# A nanobody against a Bradyrhizobium RidA family protein

The site on this RidA family protein from Bradyrhizobium posed a problem of mixed chemistry. Its helices and loops placed small nonpolar residues among acids, lysines and exposed backbone groups, so a nanobody (VHH) had to cover greasy surface without stranding polar atoms. All structures and binding effects described here were computed, not measured.

Target sequence: MSRSVHVPVGIFDSLRYGFAQVATVPTPFGDVVYVSGQVAWDVEQNVVGAGDIGRQLSKSLENLSVALASVGAKLDQVGALRLYIKQSHLHEGKAISSALKAAFGDNPPCTTWIGVPSLARDEFLIEVEPSAVFLARNG

Starting nanobody: EVQLVESGGGLVQAGESLRLSCAASGSDEDFIAMGWYRQPPGKQREGVAAIGNDDSASYAESVKGRFAISKANAKNTVYLQMNSLRPEDTAVYYCKVLEVSNYYWGQGTQVTVSS

A model of the two together, with the target as the first chain:
């Protein structure tokens, strides 16, 4: 069983920092897709939406979409989504829900919302980690 | 329905340039990214370049410094300027455009670089 690493265009290139953005693992029924946690920055690591958790979640979901598309997956194929929320902004549930609704519409993933003291950069208010992403064979 | 019209491919000699274009129409949503992929003979499709709605551009390592992606927002058109072409750039080049929930492929255009 071999894991394949993918280097998407359109999101930050992580390999020089020792991790993959996207990996796939084949099974007899299709591929399991792994995507690194996504945060609100552009390909040059400029933070988008400082101080605005709704804007940051929307940008993180755009980055997730780019990563998924690199292996032929879409947001509606994400079974579960972990949200790591900087503790200072845990009270912003309405902004978080609004951004999720905008991205997923009537087909949302399961979600887990987790408060954390900080994320990798002080400006990040939220990070999204997808799981249960499966691409059926030929799909 | 989103429609993609690609153009600009062809046969060129090594060291020459080509410019690809891809016009997108029919979307009810804004695109979050537009870009180019390529499929070399006998290989899997690979990402070449992408440009986001914030005009940030990214490139595969093999094309950095030689290729440039740009877009014309008013026309929903993405361009790939390919300079200093090498035989290993020979591939079918595909336009790809992304909405947050969906993505769309162009039909592909052949680029052949002879020595």

Numbering is sequential along each chain, with no antibody scheme applied. Target residues are labelled as such, and all others belong to the nanobody. Each mutant was built on the working design, the best one up to that point, and compared with it.

## The CDR3 edge and CDR2

The first mutant changed Asp54 to Gly and Tyr103 to Phe. Asp54, in CDR2, sat near the like charge of target Asp42. Tyr103, in CDR3, lay against target Ala69, Gly72 and Lys74 and hydrogen-bonded to that glycine's backbone. Predicted target engagement fell sharply, and the model found no reliable binding mode. A looser CDR2 or the missing hydroxyl might have been responsible, but the two could not be separated.

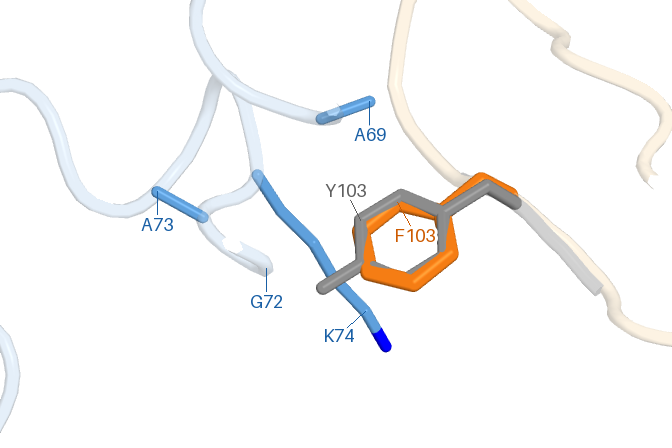
Tyr103 to Phe near target Ala69, Gly72, Ala73 and Lys74, with the old side chain gray, the new one orange and target residues blue. The close-ups each come from a single predicted structure, whose polar contacts are dashed; the description keeps to bonds found in a majority of the models.

Next came Tyr59 to Phe with Ser101 to Tyr. Tyr59, in CDR2, only grazed target Val9, while Ser101, in CDR3, hydrogen-bonded to the backbone of target Ala103. The pair was likely a major setback for binding. Again no trustworthy complex emerged, leaving no contacts to explain the loss.

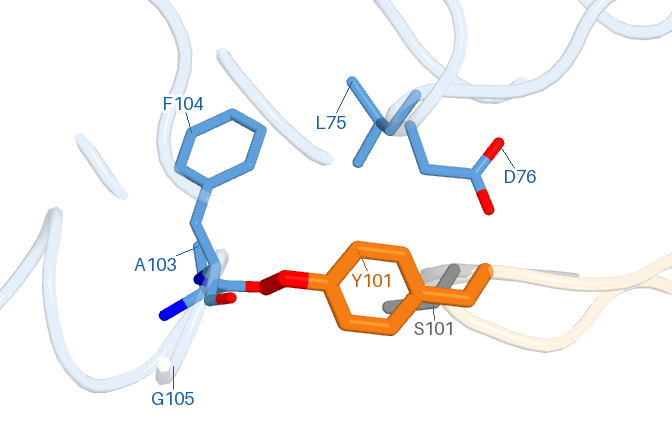
Ser101 to Tyr near target Leu75, Asp76, Ala103, Phe104 and Gly105.

Ser101 to Leu was then tried alone, replacing the same hydrogen-bonding serine. This variant was predicted to associate far less readily than the working design and could not be placed with confidence. Leucine has no hydroxyl, which suggested that the starting loop depended on the serine's bond or its small size.

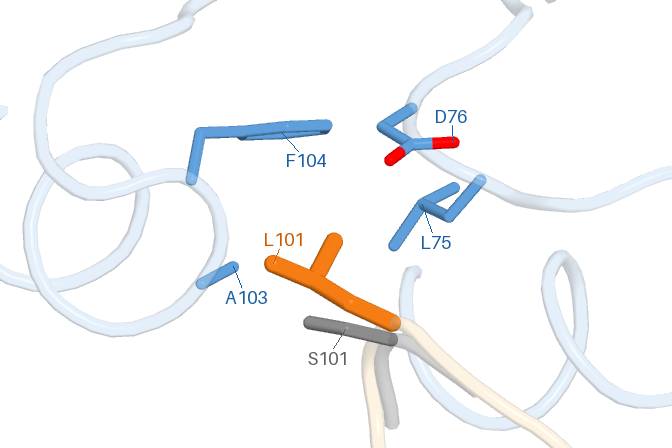
Ser101 to Leu near target Leu75, Asp76, Ala103 and Phe104.

Ala50 to Ser added a hydroxyl to a CDR2 residue that rested on target Val9. On this prediction, binding would be essentially no different. Serine kept the contact, probably because it is nearly as small as alanine. The starting sequence remained the working design.

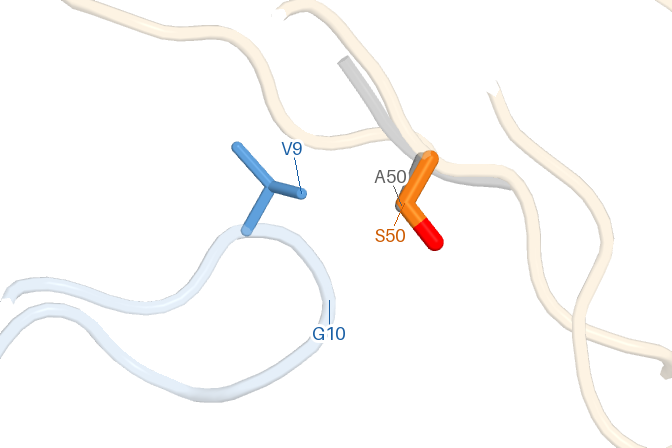
Ala50 to Ser beside target Val9 and Gly10.

## CDR3 along the helix, and CDR2 at the acidic loop

Glu99 to Thr was paired with Val100 to Leu. Glu99 had no steady partner, and Val100 hydrogen-bonded through its backbone to target Ser65. Predicted engagement improved greatly, and this mutant became the working design. Leu100 kept the backbone bond and nestled among target Leu61, Glu62, Leu75 and Ala103. Thr99 brushed target Ser65, and Asp54 gained a salt bridge to target Lys59. The longer leucine plausibly filled a largely nonpolar hollow, although removing an acid near target Glu62 may also have helped.

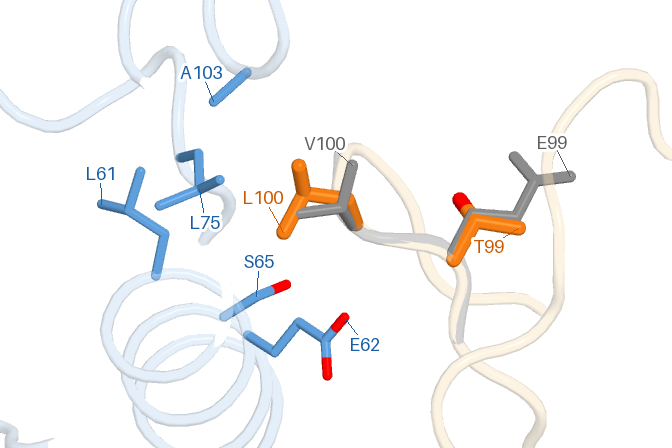
Val100 to Leu and Glu99 to Thr with target Leu61, Glu62, Ser65, Leu75 and Ala103.

The next mutant combined Ser56 to Ile with Leu98 to Ile. Ser56, in CDR2, touched target Asp42, and Leu98 covered target Val66 and Ala69. The combination was likely an improvement in binding and was carried forward. Ile56 spread across target Asp42, Val43 and Glu44, while Ile98 kept the leucine's partners. Elsewhere, Ile32 reached target Val66, Thr99 made a backbone hydrogen bond to target Ser65, and Asn102 settled against target Lys74, though the Asp54 salt bridge disappeared. Broader packing seemed to explain the gain, but neither mutation was tested alone.

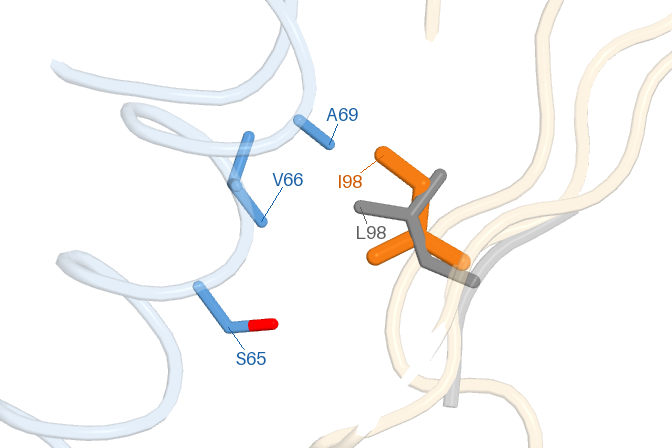
Leu98 to Ile beside target Ser65, Val66 and Ala69.

Asp54 to Gln and Ile56 to Tyr altered both the acid near target Asp42 and the isoleucine lying on target Asp42, Val43 and Glu44. The variant was predicted to associate less readily than the working design. Gln54 made only glancing contact with target Asp42 and Val48, and Tyr56 retained the two acids but lost target Val43. That lost nonpolar contact may have outweighed any relief of charge repulsion.

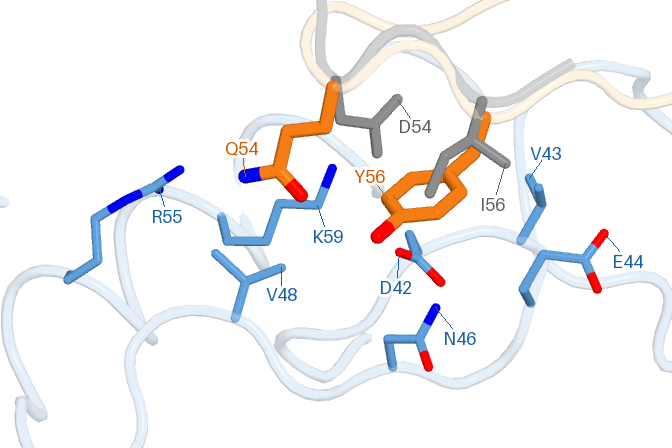
Ile56 to Tyr and Asp54 to Gln near target Asp42, Val43, Glu44 and Lys59.

Asp54 to Thr, again replacing the acid beside target Asp42, came with Tyr103 to Phe, which removed the hydroxyl from the ring at target Gly72. On this prediction, binding would hardly change, and neither mutation was kept. Thr54 skimmed target Asp42, Val48 and Lys59, and Asn53 gained a hydrogen bond to target Glu62. Phe103 preserved the ring's packing without its hydrogen bond. That bond appeared dispensable here, unless the CDR2 changes had offset its loss.

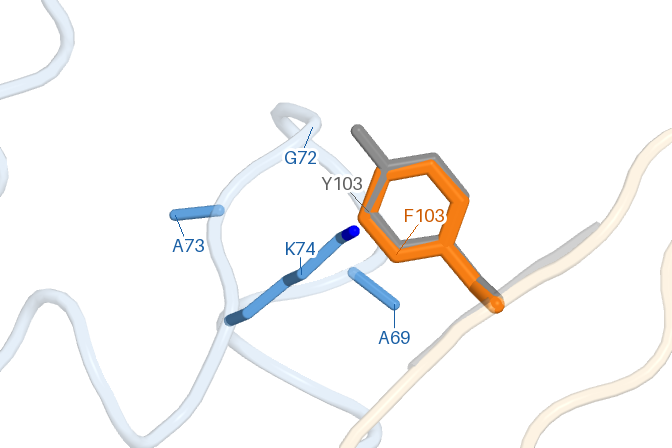
Tyr103 to Phe beside target Ala69, Gly72, Ala73 and Lys74.

## Around target Lys74, Leu75 and Val66

Asn102 to Asp put a charge on a CDR3 residue that leaned on target Lys74 and hydrogen-bonded to it. Computed engagement was comparable to that of the working design, which stayed in place. The aspartate formed a salt bridge with the lysine, but the cost of stripping water from a charged group may have cancelled the benefit.

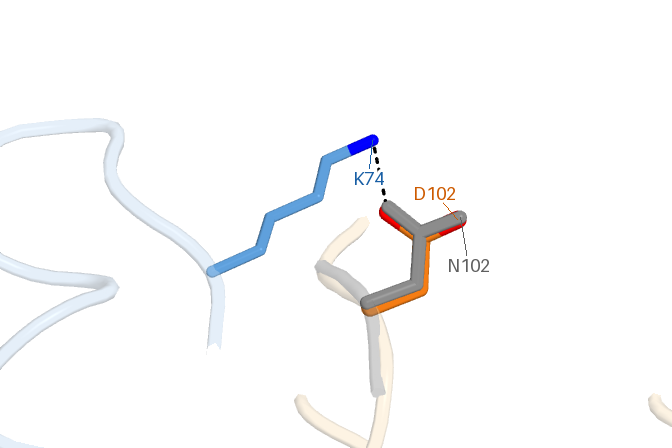
Asn102 to Asp beside target Lys74.

Ile56 to Asn was combined with Ser101 to Trp. Ile56 spanned target Asp42, Val43 and Glu44, whereas Ser101 by now only brushed target Lys74. The pair was likely a large setback for binding. Trp101 lay against target Leu75, Asp76, Ala103 and Phe104 and hydrogen-bonded to that alanine's backbone. However, Asn56 traded its packing for a hydrogen bond to target Asp42, and both the Thr99 backbone bond and the Asn102 packing vanished. The indole's new contacts apparently could not repay these losses, which either mutation might have driven.

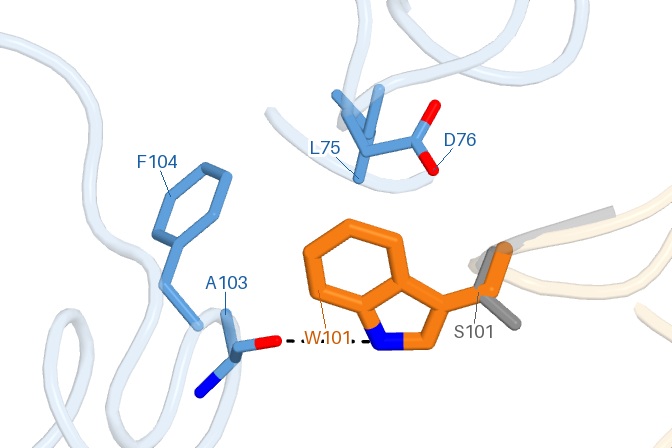
Ser101 to Trp with target Leu75, Asp76, Ala103 and Phe104.

Ile32 to Val shortened a CDR1 side chain that touched target Glu62 and Val66. The variant was predicted to associate about as readily as the working design and was not adopted. Val32 kept only the glutamate contact, and the Thr99 backbone bond was lost, so both missing interactions were probably minor.

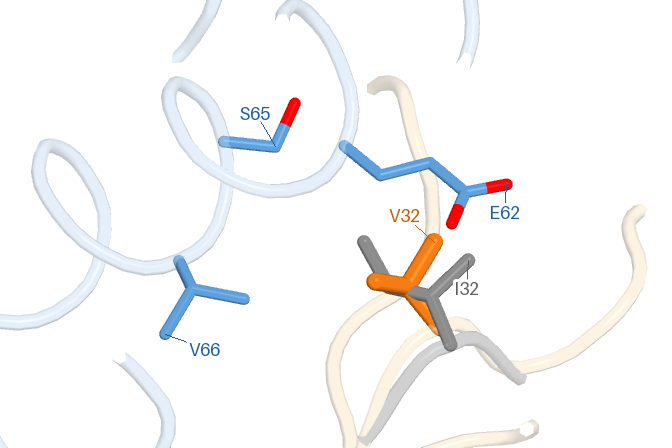
Ile32 to Val near target Glu62, Ser65 and Val66.

Ile98 to Tyr came with Tyr103 to Gly. Ile98 sat on target Val66 and Ala69, and Tyr103 on target Ala69, Gly72 and Lys74. On this prediction, binding would be much weaker. Tyr98 kept the same partners, but Gly103 scarcely reached target Ala69. Ile32 lost target Val66, while framework Tyr37 gained a hydrogen bond to the backbone of target Val9. Removing the ring at 103 was a plausible cause, although extra bulk at 98 could have contributed.

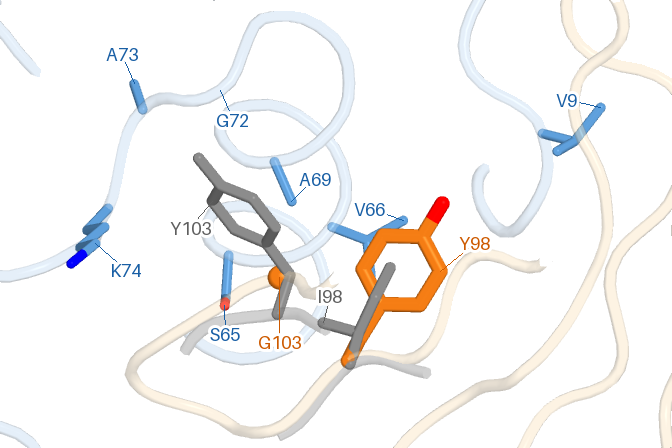
Ile98 to Tyr and Tyr103 to Gly with target residues including Val66, Ala69, Gly72 and Lys74.

Ser101 to Leu and Asn102 to Asp were then tried together, replacing a residue that grazed target Lys74 and one that hydrogen-bonded to it. Predicted engagement stayed level, and the working design was unchanged. Leu101 touched target Leu75, and Asp102 again formed its salt bridge. The leucine that had been so costly in the starting design was tolerated here, perhaps because the remodelled loop no longer relied on the serine's hydrogen bond.

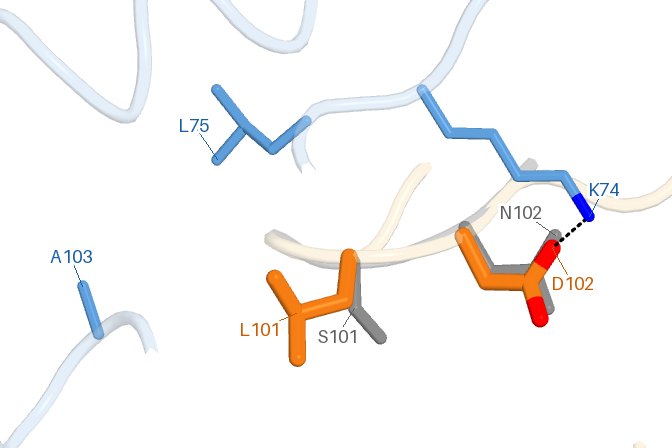
Asn102 to Asp and Ser101 to Leu with target Lys74, Leu75 and Ala103.

## The Val9 loop and the helix face

Ala50 to Pro and Tyr103 to Ser changed the residue on target Val9 and the ring over target Ala69, Gly72 and Lys74. Together they were likely a severe setback for binding, and no dependable complex was obtained. Proline may have distorted its strand, and serine could hardly have covered the same surface as tyrosine; either might have sufficed.

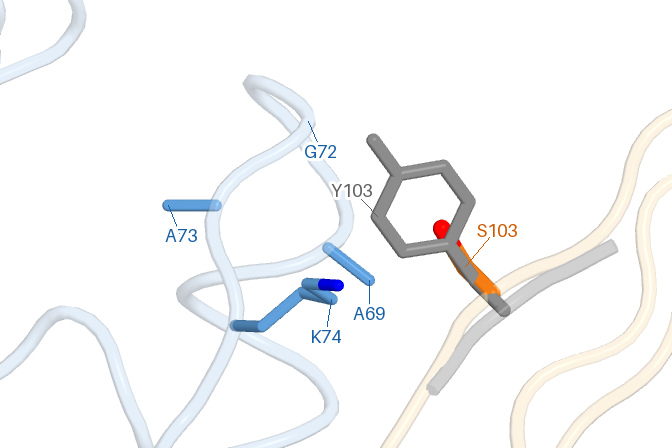
Tyr103 to Ser near target Ala69, Gly72, Ala73 and Lys74.

Thr99 to Ser removed a methyl group from a residue whose backbone bonded to target Ser65. This variant was predicted to associate as readily as the working design and was set aside. The bond survived, as suits a main-chain interaction, and the loss of Asn102 packing on target Lys74 seemed to cost little.

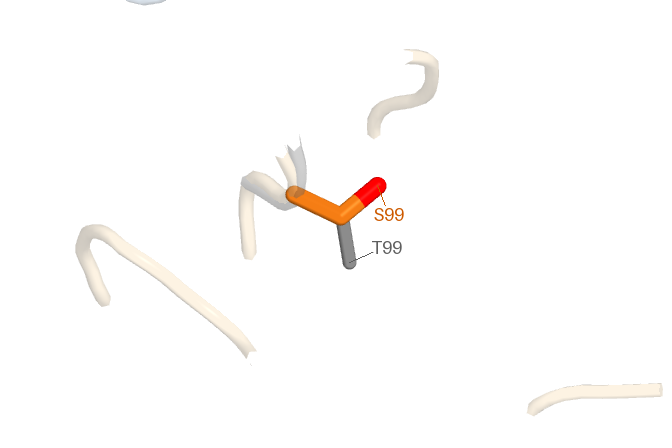
Thr99 to Ser, with no target residue close enough to be drawn.

Leu100 to Gln was paired with Tyr103 to Phe. Leu100 lay among target Leu61, Glu62, Leu75 and Ala103, and Tyr103 hydrogen-bonded to target Gly72. On this prediction, binding would be far weaker. Gln100 added hydrogen bonds to target Ser65 and the backbone of target Leu61, but stopped packing against target Leu61 and Glu62, and the Thr99 bond disappeared. Phe103 lost its hydrogen bond but kept its packing and added target Ala73. Since phenylalanine had been tolerated alongside Thr54, a polar amide in a greasy hollow was the likelier cause.

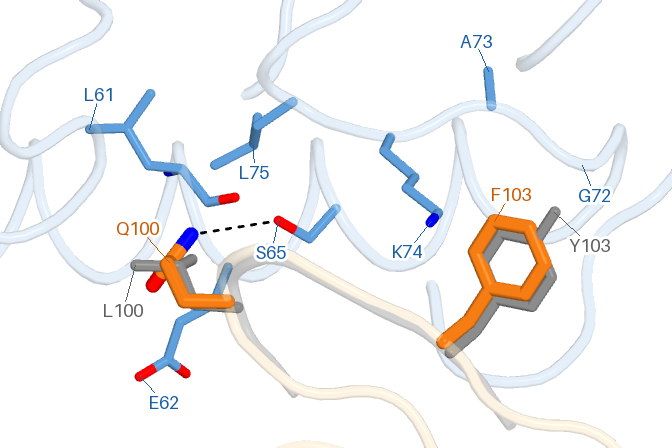
Leu100 to Gln and Tyr103 to Phe with target residues including Leu61, Ser65, Gly72 and Leu75.

Ala33 to Trp enlarged a CDR1 residue that only just reached target Val66. Predicted engagement improved, and the mutation was kept. Trp33 packed against that valine and hydrogen-bonded to the backbone of target Val9, while Asn53 gained a hydrogen bond to target Glu62. Tyr37 lost target Val9, and Ser58 lost target Gly10 and Val43. Bridging helix and loop with one indole appeared to be worth the exchange.

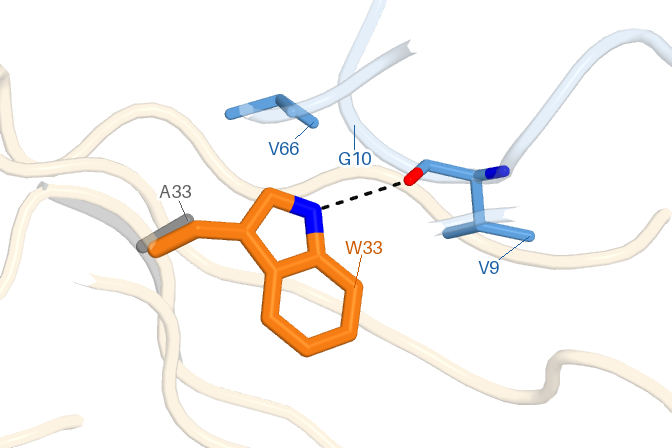
Ala33 to Trp with target Val9, Gly10 and Val66.

## What the target wants from a binder

That mutant was the best design overall, carrying Trp33, Ile56, Ile98, Thr99 and Leu100. Its interface was modelled with confidence, and it was predicted to bind far better than the start.

Final nanobody: EVQLVESGGGLVQAGESLRLSCAASGSDEDFIWMGWYRQPPGKQREGVAAIGNDDIASYAESVKGRFAISKANAKNTVYLQMNSLRPEDTAVYYCKVITLSNYYWGQGTQVTVSS

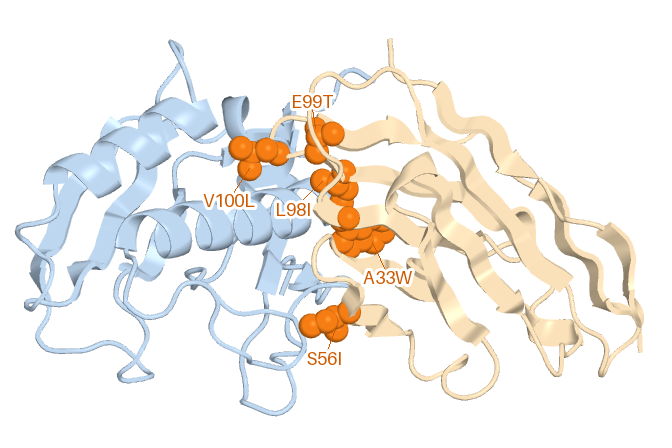
The final complex, with the target pale blue, the nanobody pale orange and side chains that differ from the start as orange spheres.

The predictions favored nonpolar coverage, supported by hydrogen bonds to the target's backbone. CDR3 carried much of the interface, with leucine at 100 among target Leu61, Leu75 and Ala103, a branched aliphatic residue at 98 on target Val66 and Ala69, and an aromatic ring at 103 over target Gly72 and Lys74. Tryptophan at 33 linked target Val66 to Val9, and isoleucine at 56 reached target Val43. Small residues suited 50 and 99, while 32 accepted valine and 102 accepted aspartate.

The predictions disfavored mutants with a polar residue at 100, a small one at 103, asparagine or tyrosine at 56, proline at 50 or an aromatic at 101, although each came with a second mutation. Adding a salt bridge at 102 or removing the acid at 54 brought no evident predicted gain, and new hydrogen bonds did not appear to make up for lost packing.